User: The target is an Actinomycetes toxin of the RelE/ParE family, from a type II toxin-antitoxin system.

Target sequence: MNYRVQLHATALAQIGGLPQEAFDALVTSLAGVADRPWDAMALYNDQPEYRQVIFGTYGLVSFYVDDTAEILRVFDITWTG

Starting antibody Fv, with heavy (HC) and light (LC) chains each numbered sequentially: VH: QVQLVQSGAEVKKPGSSVKVSCKASGYSISNYLISWVRQAPGQGLEYLGIILAKLDSANYNEKFKGRVTITADKSTSTAYMELSSLRSEDTAVYYCARDGDRDSDDPDMRAVWGQGTMVTVSS VL: DVVMTQSPLSLPVTLGQPASISCRSSQSLLRSDGDNLLYWFQQRPGQSPRRLIYKVSNRASGVPDRFSGSGSGTDFTLKISRVEAEDVGVYYCMQASHDPITFGQGTKLEIK

Predicted complex (target, then binder):
């Protein structure tokens, strides 16, 4: 099953500050989780829809799995590199 | 140097729609964020929405949800903003803007702005 | 929506003197990674906006070093160390830390 990716405005704004290597890694990681979103690490113990994956060496992307709509709602991107 | 070229001014009647184009002359828009912002005469700036063409992912200001559609055509390197059910208060200059080049000395949001497109809504 | 409040709204300045524009947000712009997504734009009469500052304090390419930005959380400042005639225009702050992205109402800088 391939979920659609929807980015919040704040996540889109964070993309503006990424180096090219991080941007490319982000796109690759989002494509992977869109195929298998529940394989991503749970962000909170009591809210399993909130997930996080590493992208590249220094990146974290956080998203909400909207299973009814089949959408991944990306709400945070962090890059420490 | 001009990096984003917008379509020309438009005069529209209330209830109709307008579609403004924003072309990246000589380069691809696929890796850029394209923002849309408007400015009514004598007023400040107002955010409409933003798209990342690479992922076909758009986000809209909730104030305009249902009336605004933002798209991108990667093959022509052109972004579009369509506003429907036009009202007189939609009279404004509409701007597109893109982020700066990654790994450059001028990155991040809204580094490059188009020239603006005046949309006038009158009967 | 996060409200961005600029002060003053009108700023007459003598050439060669400093100018300071305040921008306050109704919510903290500080993210968990330590960034504040706060931007400054200049719009000269009849022109498109021009980005001056990204992420609080980073000058955009081609922006003179007399422009500087500072602040964190809810309080941010744009400073011009010595105002020149070409600085006439309206200055906007913008936040991108919260959805939707919002602008301040603008500060009109004039030479008196």
């Amino acid at each position: 099953m391939n979920y659609r990716v929807q980015l919040h405005a704040t996540a889109l704004a964070q993309i503006g500050g990424l180096p090219q290597e991080a941007f490319d890694a982000l796109v690759t990681s989002l494509a992977g989780v869109a195929d298998r979103p529940w394989d991503a690490m749970a962000l909170y113990n009591d809210q399993p829809e909130y997930r996080q994956v590493i992208f590249g060496t220094y990146g974290l992307v956080s998203f909400y799995v909207d299973d009814t709509a089949e959408i991944l709602r990306v709400f945070d991107i962090t890059w420490t590199g | 140097q001009v990096q984003l070229v917008q379509s020309g001014a438009e005069v529209k009647k209330p209830g109709s729609s307008v579609k403004v184009s924003c072309k990246a002359s000589g380069y691809s828009i696929s890796n850029y964020l394209i923002s849309w912002v408007r400015q009514a005469p004598g007023q400040g700036l107002e955010y409409l929405g933003i798209i990342l063409a690479k992922l076909d992912s758009a986000n809209y200001n909730e104030k305009f949800k249902g009336r605004v559609t933002i798209t991108a055509d990667k093959s022509t390197s052109t972004a579009y903003m369509e506003l429907s059910s036009l009202r007189s208060e939609d009279t404004a200059v509409y701007y597109c803007a893109r982020d700066g080049d990654r790994d450059s000395d001028d990155p991040d949001m809204r580094a490059v702005w188009g020239q603006g497109t005046m949309v006038t809504v009158s009967s | 929506d996060v409200v961005m409040t600029q002060s003053p709204l009108s700023l007459p300045v003598t050439l060669g003197q400093p100018a300071s524009i305040s921008c306050r947000s109704s919510q903290s712009l500080l993210r968990s990674d330590g960034d504040n997504l706060l931007y400054w734009f200049q719009q000269r009469p009849g022109q498109s906006p021009r980005r001056l500052i990204y992420k609080v304090s980073n000058r955009a390419s081609g922006v003179p070093d007399r422009f500087s930005g500072s602040g964190s959380g809810t309080d941010f400042t744009l400073k011009i160390s010595r105002v020149e005639a070409e600085d006439v225009g309206v200055y906007y702050c913008m936040q991108a830390s919260h959805d939707p992205i919002t602008f301040g109402q603008g500060t009109k800088l004039e030479i008196k």

Advisor: Every structure and effect discussed here comes from computed predictions, not measurements.

User: Does HC R102Y with HC D108R favour binding or disfavour it?

Advisor: It is predicted to disfavour it strongly. In the starting design, HC Arg102 hydrogen-bonds to the target's Ile15 backbone and lies against its Pro19, Gln20 and Phe23, while HC Asp108 bonds backbone to backbone with target Gly16. With both CDR-H3 residues replaced, the candidate cannot be placed reliably, and neither edit can be singled out.

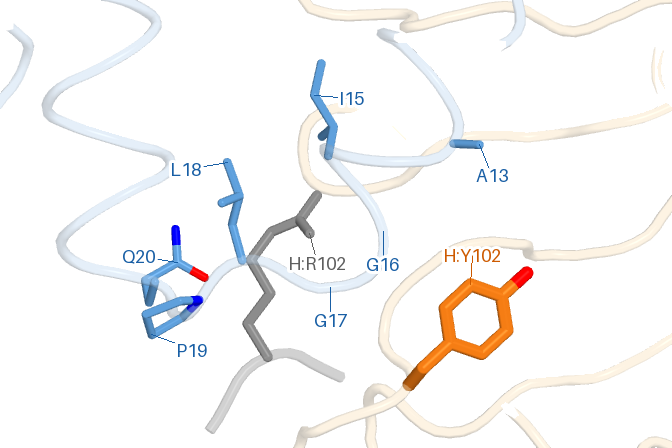
HC R102Y is laid onto the earlier pose near target Ile15, Pro19 and Gln20, with the old side chain gray, the new one orange and target residues blue. Here and below, any dashes link polar atoms that lie close in one sampled model; the text counts only contacts that most of the models share.

User: What is the expected affinity change for HC N31F with HC D108Y?

Advisor: A decrease. HC Asn31 rests against target Phe23, which the larger phenylalanine only grazes. HC Tyr108 contacts target Gly16 and Gly17 but lacks the aspartate's backbone hydrogen bond. A little new packing elsewhere apparently fails to compensate.

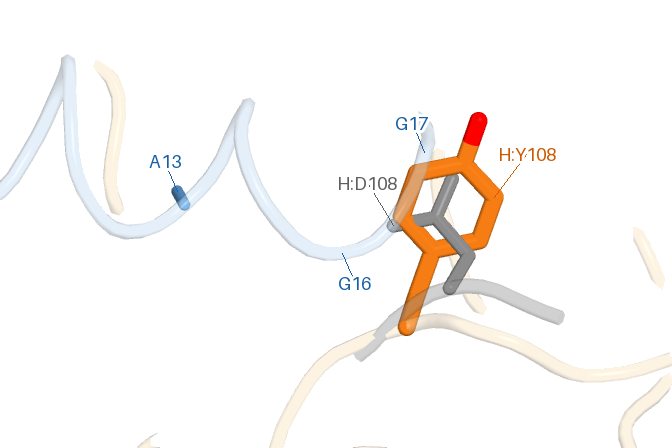
HC D108Y is shown with target Ala13, Gly16 and Gly17.

User: Would HC D103T with HC D108T make the binder better?

Advisor: Probably not; it looks far worse. HC Asp103 sits against target Pro19 and Gln20 and hydrogen-bonds to the latter's backbone. Neither threonine keeps a stable contact, so that bond and the one to target Gly16 both vanish, which plausibly loosens CDR-H3's hold.

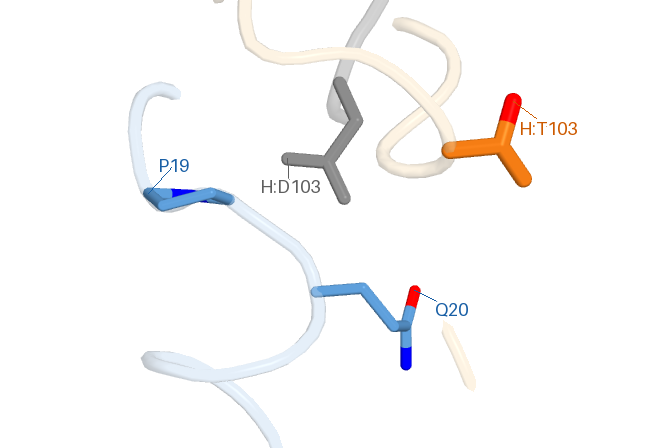
HC D103T appears beside target Pro19 and Gln20.

User: Suppose someone swaps in LC A96V and LC H98L. Is that an upgrade for binding?

Advisor: No, the prediction is more of a wash. In CDR-L3, LC Val96 meets target Ala13 more fully than alanine does, while LC Leu98 trades a faint touch on target Thr10 for one on Ala9. The starting design remains the current lead.

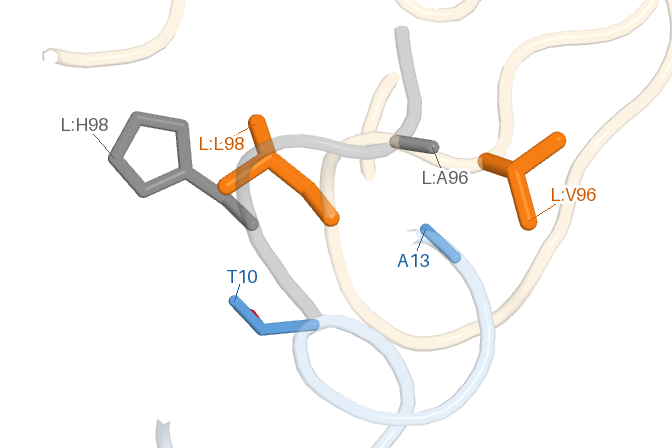
LC A96V and LC H98L are drawn with target Thr10 and Ala13.

User: Does HC N31Q with HC D99L favour binding or disfavour it?

Advisor: It heavily disfavours predicted binding. In the current lead, HC Asn31 contacts target Phe23 and HC Asp99 just brushes target Gly16. The candidate has no trustworthy bound arrangement, so contacts cannot explain the drop.

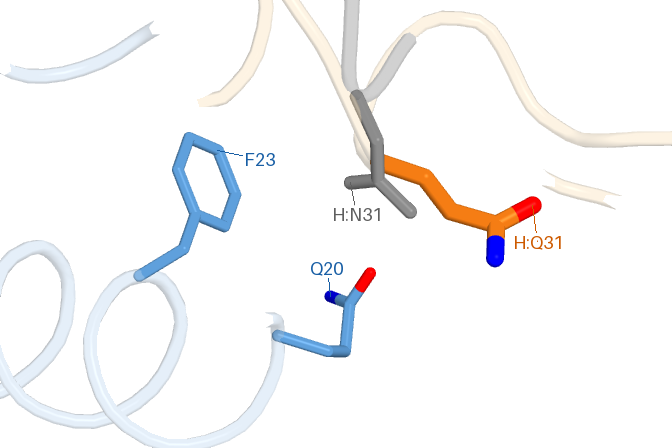
HC N31Q is shown with target Gln20 and Phe23.

User: What affinity change is expected from HC D99H with HC R102F?

Advisor: A large decrease. Phenylalanine has neither the charge nor the hydrogen-bond donors of HC Arg102, which may matter beside the target's Ile15 backbone. But the candidate's placement is uncertain, and the histidine, introduced near target Gly16, could also be responsible.

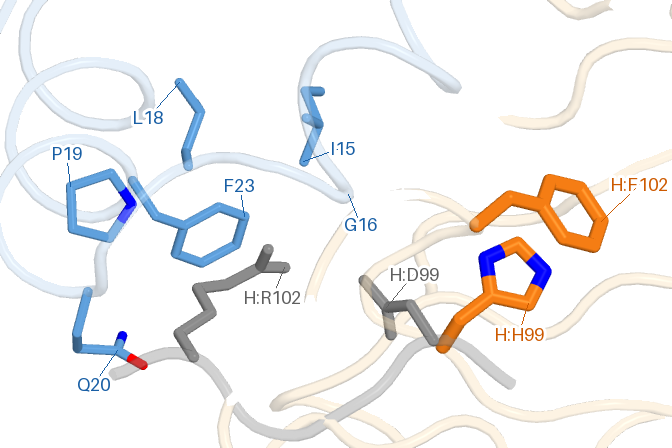
HC R102F and HC D99H are laid onto the earlier pose near target Ile15, Gly16, Pro19 and Phe23.

User: Would HC L33R with HC L55S improve the binder?

Advisor: Probably not; it looks much worse. HC Leu33 touches target Leu12 and Ile15, and HC Leu55 touches target Val27, all nonpolar helix residues. A charged arginine and a small polar serine seem poorly suited to that greasy surface, though there is no dependable pose to confirm it.

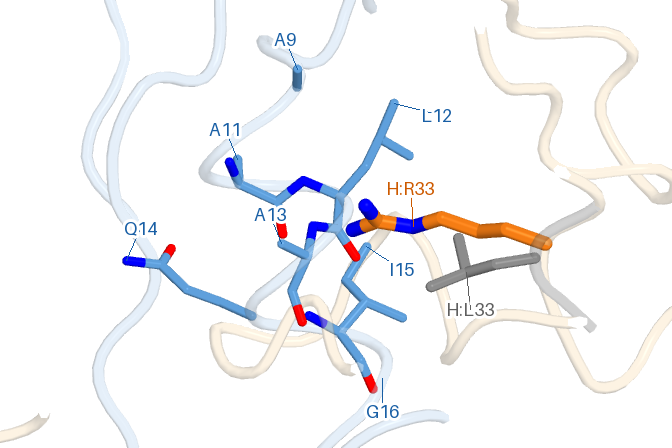
HC L33R is overlaid on the earlier pose beside target Leu12, Ala13 and Ile15.

User: Would swapping in LC D33E and LC D99K be an upgrade?

Advisor: No, a large predicted downgrade. LC Asp33 makes no lasting contact, whereas the longer glutamate brings its negative charge near target Asp76, where repulsion is likely. LC Asp99 sits against target Ala9, while lysine only skims Ala9 and Thr10. Either edit could contribute.

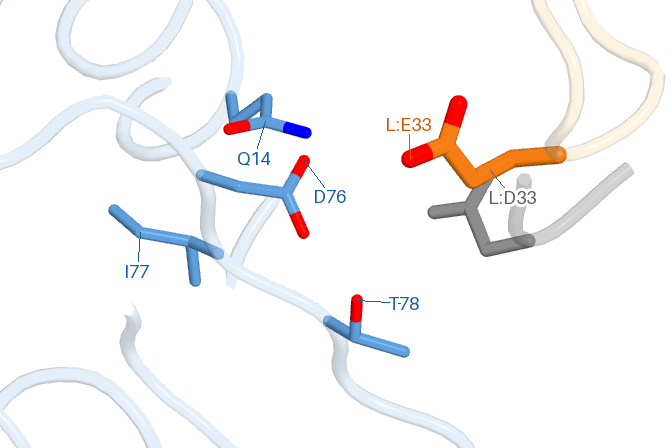
LC D33E appears with target Gln14, Asp76, Ile77 and Thr78.

User: Is binding favoured or disfavoured by HC M109E with LC D99L?

Advisor: Strongly disfavoured, as modelled. Glutamate loses the nonpolar contact that HC Met109 makes with target Ala13. LC Leu99 spreads across target Ala9, Leu12 and Ala13, but the binder shifts, and HC Asn59 and HC Asp103 lose their hydrogen bonds to the target backbone. Those losses seem to outweigh the added packing.

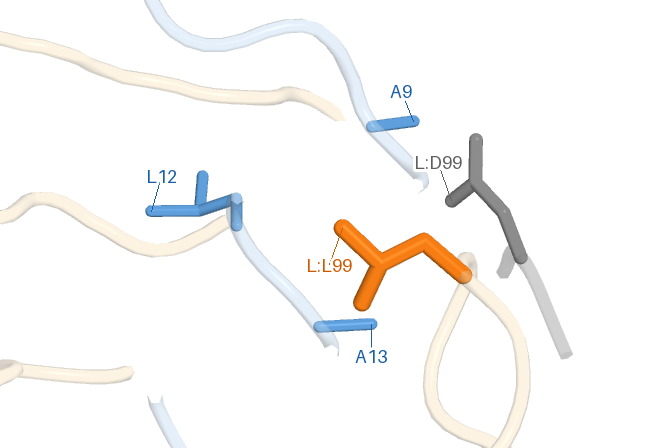
LC D99L is shown near target Ala9, Leu12 and Ala13, with the old binder laid onto the new pose.

User: What is the expected affinity change for HC R110M with LC D35N?

Advisor: An increase, so this candidate becomes the current lead and both edits carry forward. Neither position holds a steady target contact before or after, so the effect seems indirect, perhaps through loops settling differently without the two charges. LC Ser32 gains a hydrogen bond to target Asp76, HC Leu52 reaches target Leu12, and LC Leu37 meets target Ala13, although HC Asn59 loses its bond to the target's Leu7 backbone.

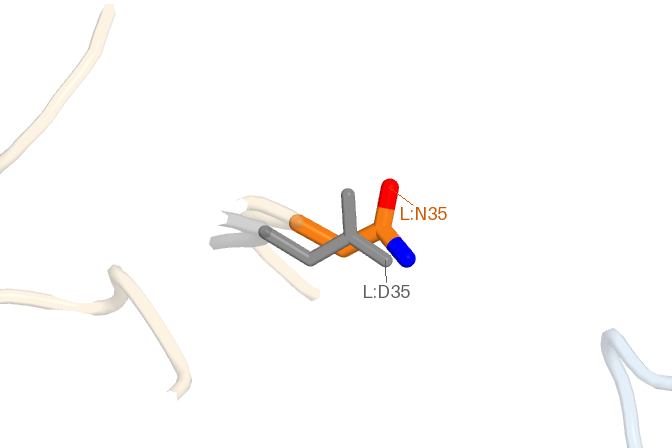
LC D35N is shown with no target residue near enough to draw.

User: Would HC I50F with LC D99W make that binder better?

Advisor: Probably not; it looks far worse. HC Phe50 keeps the isoleucine's contact with target Leu12 and adds Leu7, while LC Trp99 still meets target Ala9. Nearby, HC Ser57 moves its hydrogen bond from target Leu7 to Val5, HC Asn59 regains its own, and HC Leu52 leaves target Leu12. The added bulk may disturb CDR-H2, but these mixed changes hardly explain so large a drop.

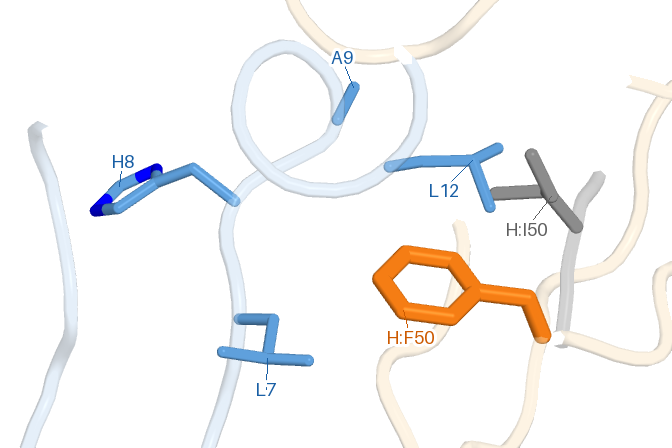
HC I50F is drawn with target Leu7, His8, Ala9 and Leu12.

User: Suppose HC L33A and LC A60S go in. Is that an upgrade for binding?

Advisor: Yes, a large predicted upgrade, and both edits join the current lead. HC Ala33 gives up the leucine's contacts with target Leu12 and Ile15, and LC position 60 has no stable contact either way. The gains lie elsewhere: HC Ile50 reaches target Ala9, HC Asn59 bonds to the target's Leu7 backbone again, and LC Arg31 bonds to the target's Phe75 backbone, at the cost of some packing against its Phe23 and Ala13. A smaller side chain may let the surrounding loops seat better, though this pair alone cannot show that.

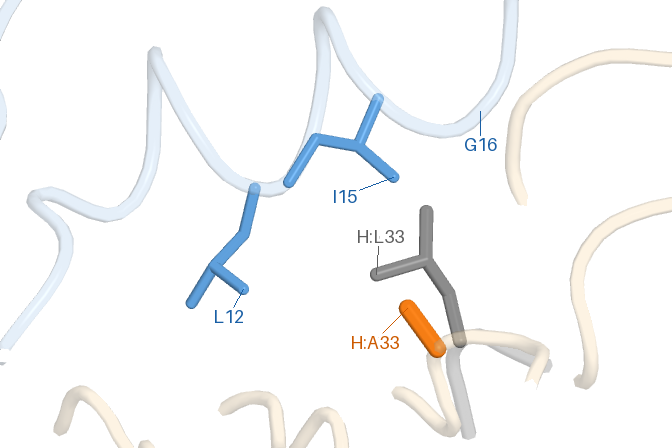
HC L33A appears beside target Leu12, Ile15 and Gly16.

User: Does HC R102F with LC A96I favour binding or disfavour it?

Advisor: It disfavours it sharply in the prediction. The binder shifts, and HC Phe102 lies against target Trp79, abandoning the arginine's site at Pro19, Gln20 and Phe23. LC Ile96 gains a backbone hydrogen bond to target Thr10, but HC Lys54 and HC Leu55 leave target Val27, and HC Asn31 leaves target Phe23. Losing that helix face probably costs more than the new bonds return.

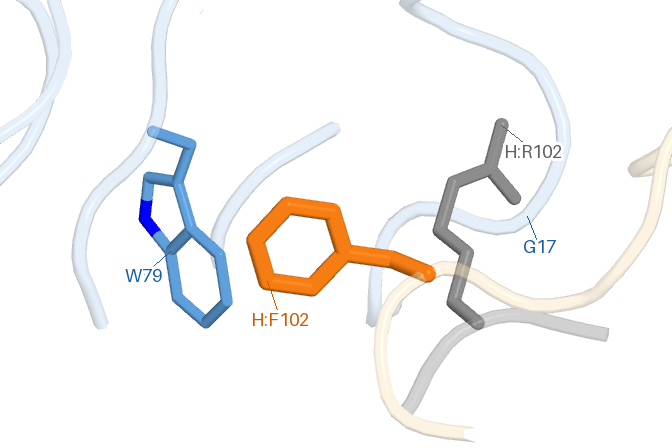
HC R102F is shown near target Gly17 and Trp79, with the old binder laid onto the new pose.

User: What affinity change is expected for HC A33S with LC S60A?

Advisor: None to speak of, so the current lead stays. HC Ser33 only grazes target Leu12, and the restored LC Ala60 makes no lasting contact. Since the earlier gain survives without LC Ser60, it probably comes from having a small residue at HC position 33.

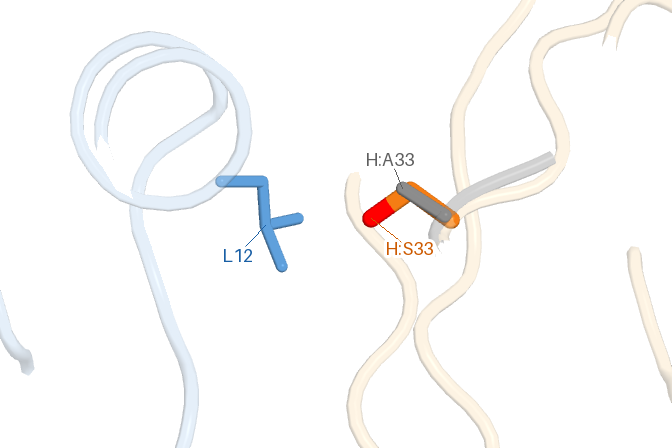
HC A33S is drawn beside target Leu12.

User: Would HC M109L with LC D33N make the binder better?

Advisor: Probably not; it looks far worse, conservative as both edits are. In the current lead, HC Met109 contacts target Ala13 and LC Asp33 now rests against target Thr78. Both contacts disappear. Branched leucine may lack methionine's reach, but its effect cannot be separated from the asparagine's.

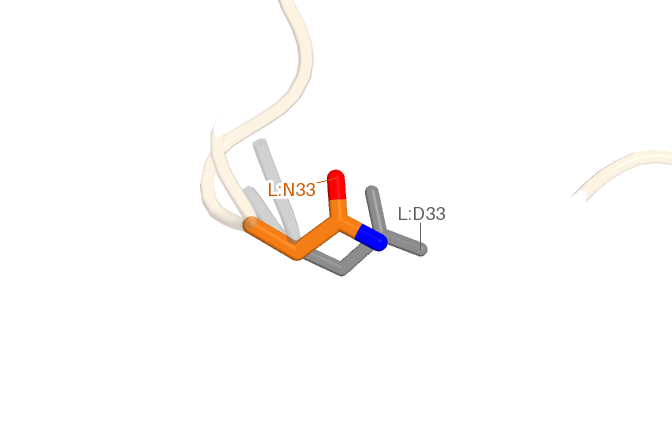
LC D33N is shown with the old binder laid onto the new pose and no target residue near enough to draw.

User: Would swapping in HC Y32F and HC N59I be an upgrade?

Advisor: No, a predicted downgrade. HC Ile59 lies along the target from Gln6 to Ala9, but its side chain cannot replace asparagine's hydrogen bond to the Leu7 backbone. HC Phe32 also loses tyrosine's faint touch on target Gln20. This target strand may prefer a polar partner to wider nonpolar contact.

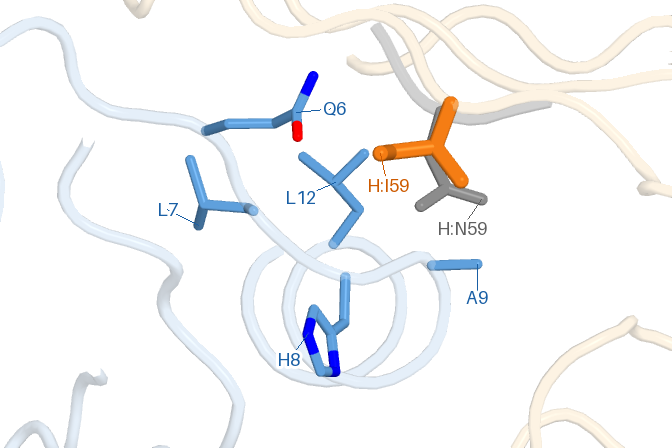
HC N59I appears with target Gln6, Leu7, His8 and Ala9.

User: Which design comes out best overall?

Advisor: The one carrying HC L33A, HC R110M, LC D35N and LC A60S. It is predicted to bind far better than the start, with a confidently modelled interface, although none of the edited residues steadily touches the target.

Final sequence: VH: QVQLVQSGAEVKKPGSSVKVSCKASGYSISNYAISWVRQAPGQGLEYLGIILAKLDSANYNEKFKGRVTITADKSTSTAYMELSSLRSEDTAVYYCARDGDRDSDDPDMMAVWGQGTMVTVSS VL: DVVMTQSPLSLPVTLGQPASISCRSSQSLLRSDGNNLLYWFQQRPGQSPRRLIYKVSNRSSGVPDRFSGSGSGTDFTLKISRVEAEDVGVYYCMQASHDPITFGQGTKLEIK

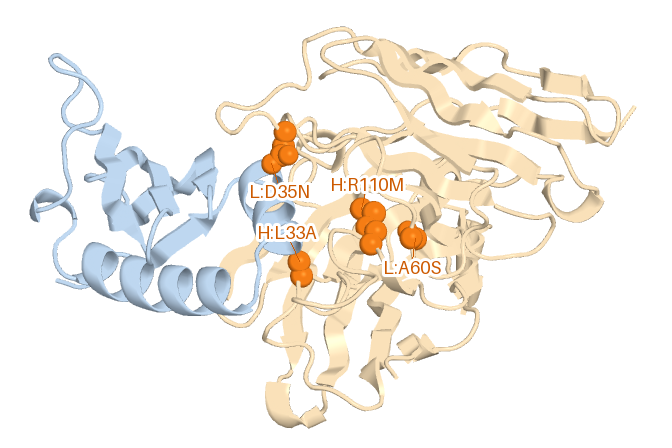
The whole final complex shows the target in pale blue, the binder in pale orange and side chains that differ from the start as orange spheres.

User: What does this target want from a binder?

Advisor: The predictions favour nonpolar contact with its helices. HC Ile50, HC Leu52 and HC Leu55 together cover target Ala9, Leu12, Ile15, Val27 and Leu30. HC Asn31 and HC Lys54 lie against target Phe23, and the long, flexible HC Met109 reaches target Ala13. At HC position 33, a small alanine or serine appears preferable to leucine.

Around that patch, they favour polar partners for the target's backbone: HC Ser57 and HC Asn59 for Leu7, HC Asp108 through its own backbone for Gly16, HC Asp103 for Gln20, and LC Asp99 for Ala9 and Thr10. HC Arg102 spans target Pro19, Gln20 and Phe23, while target Asp76 takes a salt bridge from LC Arg31 and a hydrogen bond from LC Ser32.

Because the edits come in pairs, the warnings are inferences. The predictions argue against aromatics at HC position 102, replacing HC Asp108, HC Met109 or LC Asp99, moving negative charge toward target Asp76, and giving up backbone hydrogen bonds for extra bulk.